Interviewer: The target is a bacterial peptidase M24 domain-containing protein.

Target sequence: MFGKASDKQRRVWDIVRKAQKAALKAARPGATCESVDRAARKVVEDAGFGPGYKFFAHRLGHGIGMEGHEYPYLVKGNTLVLEPGMTFSNEPGIYIYGEFGVRIEDCMVVTEKGARHLGGLEAESIDRPIGAD

Starting antibody Fv, each chain numbered sequentially: VH: DVQLQESGPSLVKPSQTLSLTCSVTGDSDDFTPWSWIRKFPGNRLEYMGYVFSPRDKDYNPSLKSRISITRDTSKNQYYLDLNSVTTEDTATYYCANGSLKYWGQGTLVTVSA VL: DIVLTQSPATLSVTPGNSVSLSCRASQSVYRDLHWYQQKSHESPRLLIKFADWLESGIPSRFSGSGSGTDFTLSINSVETEDFGMYFCQQSTSDLLTFGGGTKLEIK

Modelled complex:
């Protein structure tokens, strides 16, 4: 992170990572898919990034299957209840039109009592978030 | 920890431009979007738009032809310009952060001949 | 535009009693519905985010419920400082809109 990232880019990265951690904490058996998206989105909005869906425009994540991206989606309106063994991407992002974007992605699995990240990759730049890597 | 303060004229004549300033203090972070909202007599609230950067801004379609929201990052100030005002633009004007969690105290602007 | 209709327009209550305020959206806003309080000569104060998420520092006698098009703000055991205007606001569409407000006043 030497020399190229601005303080503003680092602050956005920190917000996105905090949102990702909030989603991980919210993901547990009995939670709904939409509640996990809402947890991450609350962090982004509490940091001042709004109005609405302007800066965090996409769903939080999607199901992961043998054919790639599958439902169920971590998205508003999806009341599907999480169960142990379900897997999802956890990929909040903040995108600023005409400037830069940050997205941090990991895969998570619902456990008997909560959820955990599977990949453990933290290797993303503030200028080029680690997406489908 | 952010404080917002609106300033500008309290009286504007019809057909003139209403110009307001929002001054932000208490945080050196000028990298968040800011919004303007107005409240008409009778308690109707209207979202006017936001600015984040010269290329990342958006306005209420009903105001799009008359409104400009800008910022001066060196002064931590945000500006509302509303052209060609009529008496129907009489309202209390608020600035707020992008998520509408922090609001200024509001400033009443009367448009009258 | 998504229209939010609040009812009743005015609600008179004796302190100590409980009340419910209604907000109805013209189309589904999912859970992207927020509640504000505005007292005389003050700015709006965010009470509840995302239909039922109580904001930090807001008394627990406030609660929210609903999804889709029908939402309720509930106040258990109204206190004298609770009198004022209450607005709902949706953020599901690009254009944010507010309800017309409910005035909560002493009976």
């Amino acid at each position: 992170m030497f020399g190229k990232a601005s303080d503003k880019q680092r602050r956005v990265w920190d917000i996105v990572r905090k949102a990702q951690k909030a989603a991980l904490k919210a993901a547990r058996p009995g939670a709904t898919c939409e509640s996990v998206d809402r947890a991450a989105r609350k962090v982004v909005e509490d940091a001042g990034f709004g109005p609405g869906y302007k800066f965090f425009a996409h769903r939080l994540g999607h199901g992961i299957g043998m054919e790639g991206h599958e439902y169920p989606y971590l998205v508003k309106g999806n009341t599907l209840v999480l169960e142990p063994g379900m897997t999802f991407s956890n990929e909040p992002g903040i995108y600023i039109y005409g400037e830069f974007g940050v997205r941090i992605e990991d895969c998570m699995v619902v456990t008997e009592k909560g959820a955990r990240h599977l990949g453990g990759l933290e290797a993303e730049s503030i200028d080029r978030p680690i997406g489908a890597d | 920890d952010v404080q917002l303060q609106e300033s500008g004229p309290s009286l504007v004549k019809p057909s003139q431009t209403l110009s307001l300033t929002c001054s932000v203090t208490g945080d050196s972070d000028d990298f968040t979007p800011w919004s303007w909202i107005r409240k008409f007599p009778g308690n109707r609230l209207e979202y006017m738009g936001y600015v984040f950067s010269p290329r990342d801004k958006d306005y209420n379609p009903s105001l799009k032809s008359r409104i400009s929201i800008t910022r001066d990052t060196s002064k931590n100030q945000y500006y509302l310009d509303l052209n060609s005002v009529t008496t129907e633009d009489t309202a209390t004007y608020y600035c707020a952060n992008g998520s509408l969690k922090y609001w200024g105290q509001g400033t009443l602007v009367t448009v009258s001949a | 535009d998504i229209v939010l209709t609040q009812s009743p327009a005015t609600l008179s209550v004796t302190p100590g009693n409980s009340v419910s305020l209604s907000c109805r959206a013209s189309q589904s806003v999912y859970r992207d519905l927020h509640w504000y309080q505005q007292k005389s000569h003050e700015s709006p104060r965010l009470l509840i985010k995302f239909a039922d998420w109580l904001e930090s520092g807001i008394p627990s006698r406030f609660s929210g419920s609903g999804s889709g098009t029908d939402f309720t703000l509930s106040i258990n055991s109204v206190e004298t400082e609770d009198f004022g205007m209450y607005f709902c606001q949706q953020s599901t569409s690009d254009l944010l809109t507010f309800g017309g407000g409910t005035k909560l006043e002493i009976k």

Designer: Structures and effects alike are computed rather than measured, with each effect reflecting how good the modelled interface looks.

Interviewer: With H: and L: marking the antibody's heavy and light chains, and target residues unprefixed, what does H:Asp56Ile in CDR-H2 do?

Designer: It is predicted to bind more weakly. The aspartate lies against Phe55 and Tyr97 and hydrogen-bonds to the Tyr97 backbone. Isoleucine touches Phe55, Ile96 and Glu99, but its side chain cannot make that bond, which probably explains the loss. The starting design remains the incumbent.

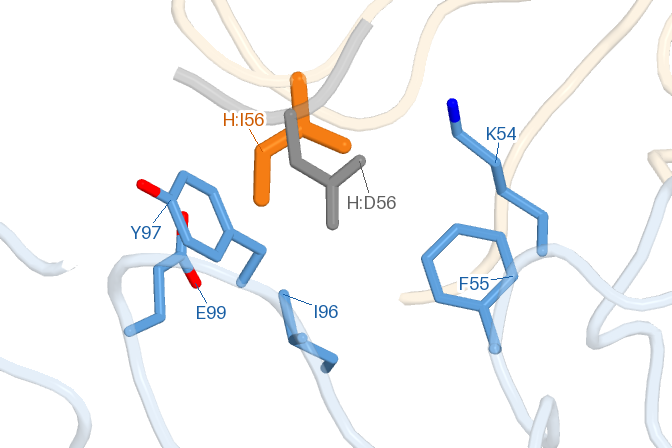
H:Asp56Ile near Lys54, Phe55, Ile96, Tyr97 and Glu99, with the old side chain gray, the new one orange and target residues blue. Dashes in these pictures mark polar contacts in a single prediction; only those that persist from model to model count as bonds in the text.

Interviewer: And L:Ser91Gly, in CDR-L3?

Designer: Predicted affinity falls. Either residue only grazes Gly52 and Tyr53, but L:Asp32 and L:Thr92 both lose their bonds to Lys76. Glycine may loosen the loop that helps position them.

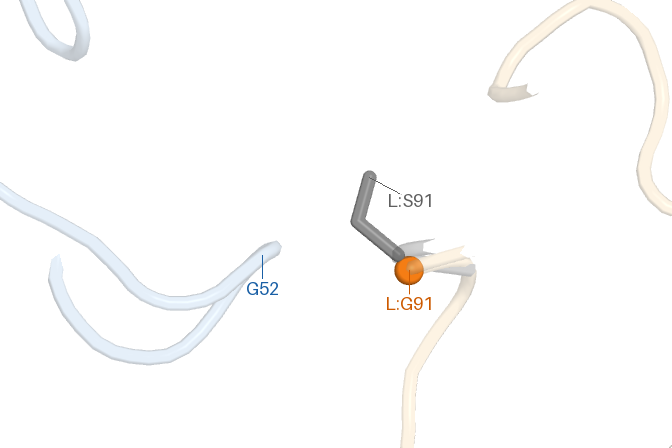
L:Ser91Gly beside the target's Gly52.

Interviewer: What about H:Phe52Trp, in CDR-H2?

Designer: That is computed to be strongly unfavorable. Phenylalanine nestles among the hydrophobic Phe49, Phe55 and Ile96. With tryptophan, no reliable binding arrangement emerges, so I can only infer that the larger ring system does not fit.

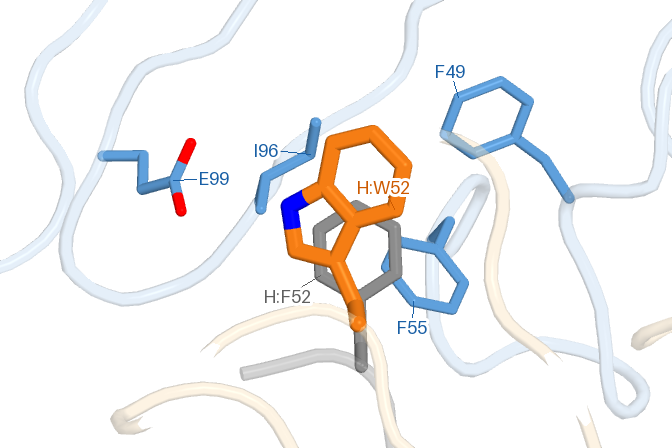
H:Phe52Trp with Phe49, Phe55, Ile96 and Glu99.

Interviewer: The next step is L:Phe50Pro, in CDR-L2.

Designer: Predicted affinity falls sharply. Phenylalanine rests against Arg38, Arg41, Lys42 and Glu45 on a target helix and makes a backbone hydrogen bond to Arg38. Proline merely brushes Arg38, and neighboring L:Lys49 loses its packing on Lys42 and Glu45. A broad ring seems suited to covering these long side chains.

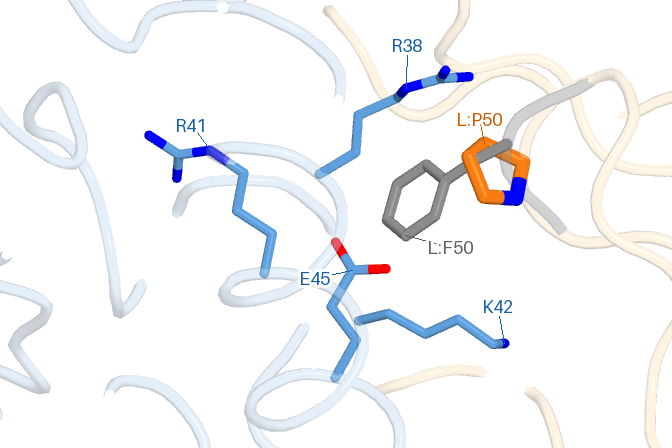
L:Phe50Pro with Arg38, Arg41, Lys42 and Glu45.

Interviewer: How does L:Thr92Met fare in CDR-L3?

Designer: The variant is predicted to bind much more weakly. Threonine hydrogen-bonds to Lys76, whereas methionine has no hydroxyl and hardly reaches Lys76 or Tyr53. The salt bridge from L:Asp32 to Lys76 also goes, suggesting that this lysine needs its polar partners.

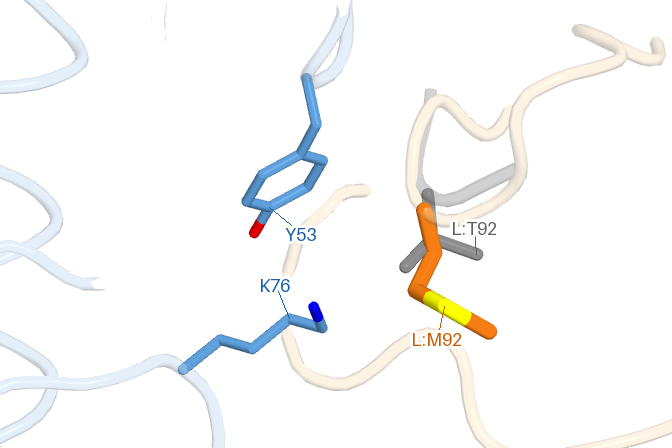
L:Thr92Met near Tyr53 and Lys76.

Interviewer: And L:Trp53Met, in CDR-L2?

Designer: It is computed to be unfavorable. Tryptophan covers Ala39 and Lys42; methionine keeps Lys42 but trades Ala39 for Arg38. A flexible chain probably covers this stretch of helix less well than a flat ring.

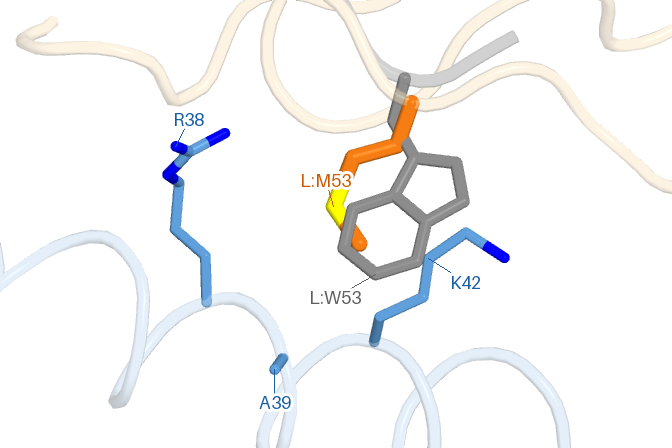
L:Trp53Met with Arg38, Ala39 and Lys42.

Interviewer: What happens with H:Asp29Glu, in CDR-H1?

Designer: Predicted affinity is essentially unchanged. Aspartate forms a salt bridge with Arg11, while the longer glutamate finds no lasting contact. That bridge apparently contributes little, as is common for exposed charge pairs. The incumbent stays.

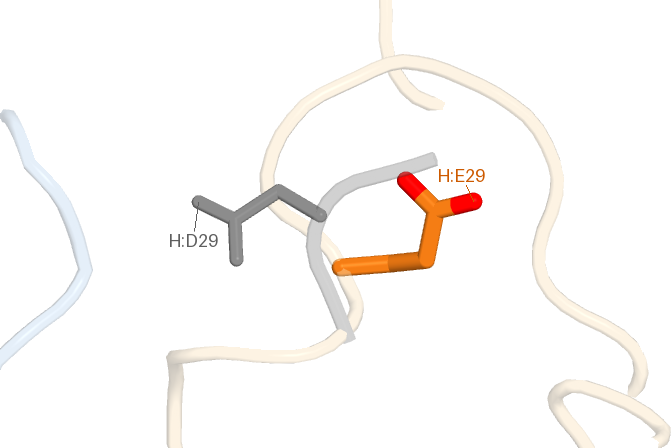
H:Asp29Glu, with the old binder laid onto the new pose and no target residue near enough to draw.

Interviewer: Back in CDR-L2, what about L:Phe50Ile?

Designer: This edit is computed to be highly unfavorable. The model cannot place the antibody with confidence, so there are no new contacts to compare. Taken with proline, it suggests that being nonpolar is not enough: the surface from Arg38 to Glu45 seems to need the ring's reach and flatness.

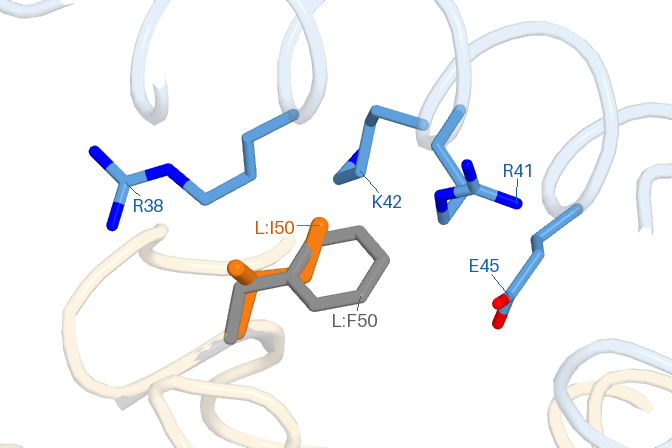
L:Phe50Ile laid onto the earlier design's pose, with Arg38, Arg41, Lys42 and Glu45.

Interviewer: What does H:Ser99Thr do in CDR-H3?

Designer: Predicted affinity drops steeply. Serine sits against Glu45 and Gly48 and hydrogen-bonds to the Glu45 backbone. Threonine keeps a hydroxyl, yet yields no dependable pose. There may be no room for its extra methyl so close to the target's main chain.

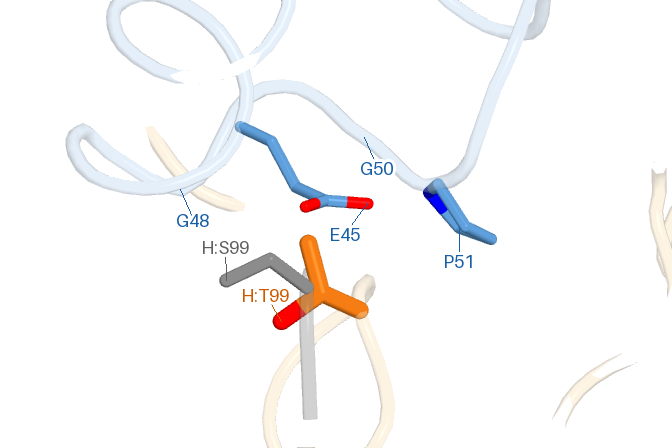
H:Ser99Thr with Glu45, Gly48, Gly50 and Pro51.

Interviewer: And L:Asp32Tyr, in CDR-L1?

Designer: It is predicted to bind far more weakly. Aspartate packs against Tyr53, hydrogen-bonds to it and pairs with the charge of Lys76. Tyrosine removes the negative charge and adds bulk. Either could matter, but the modelled complex is too uncertain to tell.

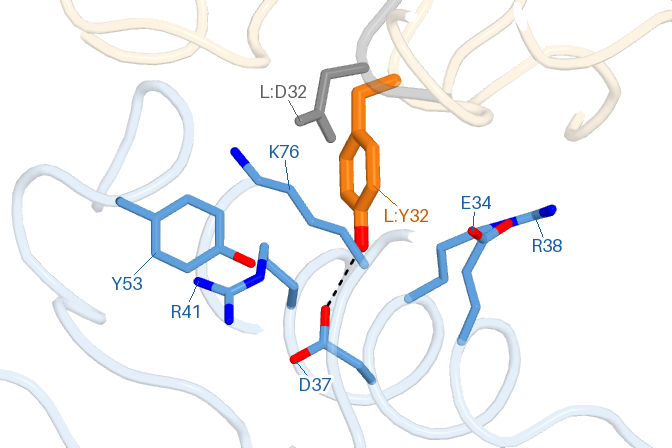
L:Asp32Tyr among Glu34, Asp37, Arg38, Arg41, Tyr53 and Lys76.

Interviewer: What about H:Thr32Val, in CDR-H1?

Designer: Predicted affinity rises. Threonine only skims Ala47, Gly48 and Phe49, whereas valine settles onto Gly48 and Phe49. Replacing the hydroxyl with a methyl keeps the shape and probably suits this nonpolar patch better. H:Gly98 also gains a backbone-to-backbone hydrogen bond with Gly48, and L:Asp94 now touches Lys54. This variant becomes the incumbent.

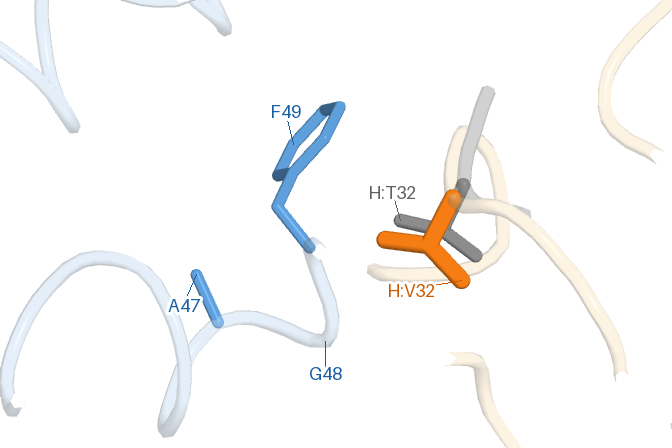
H:Thr32Val with Ala47, Gly48 and Phe49.

Interviewer: On that background, what does L:Arg31Lys do in CDR-L1?

Designer: The design is predicted to bind more tightly. Arginine sits close to the similarly charged Arg38. Lysine still does, but it also packs against Glu34 and Arg38, so the gain seems to come from the fit of a slimmer side chain. The incumbent now carries both H:Thr32Val and L:Arg31Lys.

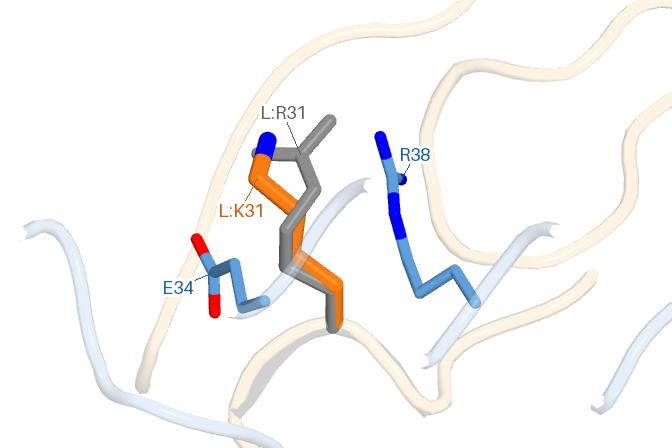
L:Arg31Lys beside Glu34 and Arg38.

Interviewer: The next step is H:Arg55Tyr, in CDR-H2.

Designer: That is computed to be unfavorable. Both residues lean on Tyr97, so the local contact does not explain it. Elsewhere, H:Asn97 leaves Gly48 and L:Asp94 loses a salt bridge with Lys54, which may reflect a shift across the interface.

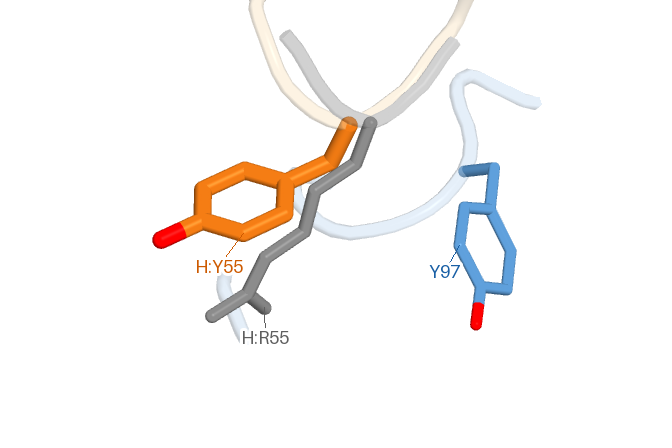
H:Arg55Tyr next to the target's Tyr97.

Interviewer: And H:Pro33Tyr, in CDR-H1?

Designer: Predicted affinity falls a long way. Proline tucks against Phe49 and Phe55, while tyrosine leaves the model without a convincing complex. The large ring probably crowds this spot, and the loop may also miss proline's rigidity.

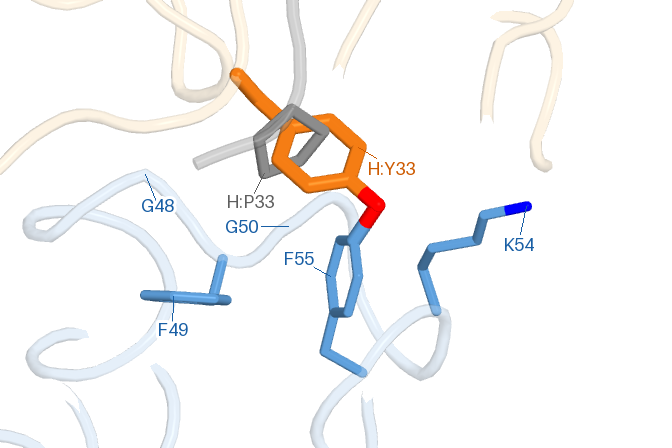
H:Pro33Tyr with Gly48, Phe49, Gly50, Lys54 and Phe55.

Interviewer: What about H:Phe31Ile, in the same loop?

Designer: It is computed to be about neutral. Both side chains lie against Lys8 and Arg11, so an aromatic ring seems unnecessary here. The incumbent keeps its phenylalanine.

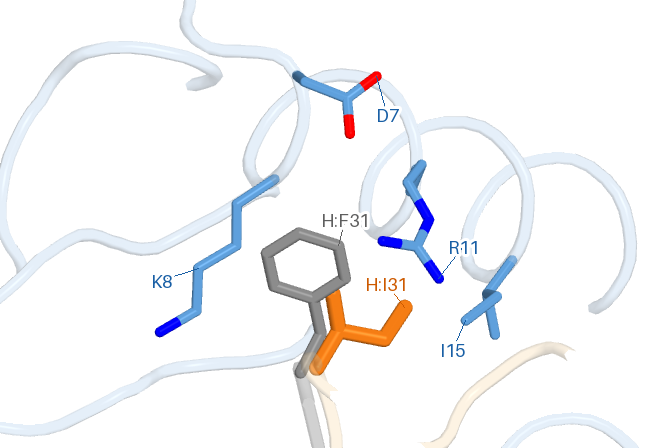
H:Phe31Ile near Asp7, Lys8, Arg11 and Ile15.

Interviewer: Which design comes out best overall?

Designer: The one carrying H:Thr32Val and L:Arg31Lys. It is predicted to bind much more tightly than the starting design, and its interface is modelled with confidence.

Final sequence: VH: DVQLQESGPSLVKPSQTLSLTCSVTGDSDDFVPWSWIRKFPGNRLEYMGYVFSPRDKDYNPSLKSRISITRDTSKNQYYLDLNSVTTEDTATYYCANGSLKYWGQGTLVTVSA VL: DIVLTQSPATLSVTPGNSVSLSCRASQSVYKDLHWYQQKSHESPRLLIKFADWLESGIPSRFSGSGSGTDFTLSINSVETEDFGMYFCQQSTSDLLTFGGGTKLEIK

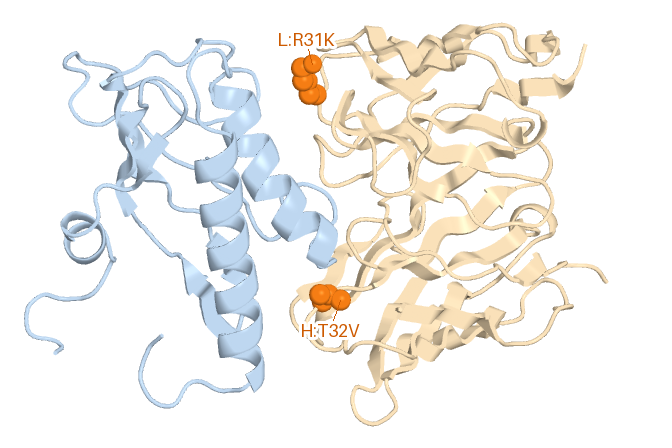
The whole final complex, with the target pale blue, the binder pale orange and side chains that differ from the start as orange spheres.

Interviewer: So what does this target want from a binder?

Designer: The predictions favor closely fitting nonpolar side chains over Gly48, Phe49, Phe55 and Ile96, supplied by H:Val32, H:Pro33 and H:Phe52. Along the helix from Glu34 to Glu45, they favor the flat rings of L:Phe50 and L:Trp53, with lysine rather than arginine at L:31.

They also favor small polar residues in specific places: L:Asp32 for Tyr53 and Lys76, L:Thr92 for Lys76, H:Ser99 for the Glu45 backbone and H:Asp56 for the Tyr97 backbone. L:Ser91 and H:Arg55 appear worth keeping for less direct reasons, while H:29 and H:31, near Lys8 and Arg11, tolerate the edits tried.

The predictions argue against adding bulk at H:33, H:52, H:99 or L:32, removing the rings from CDR-L2, and swapping hydrogen-bonding side chains for nonpolar ones.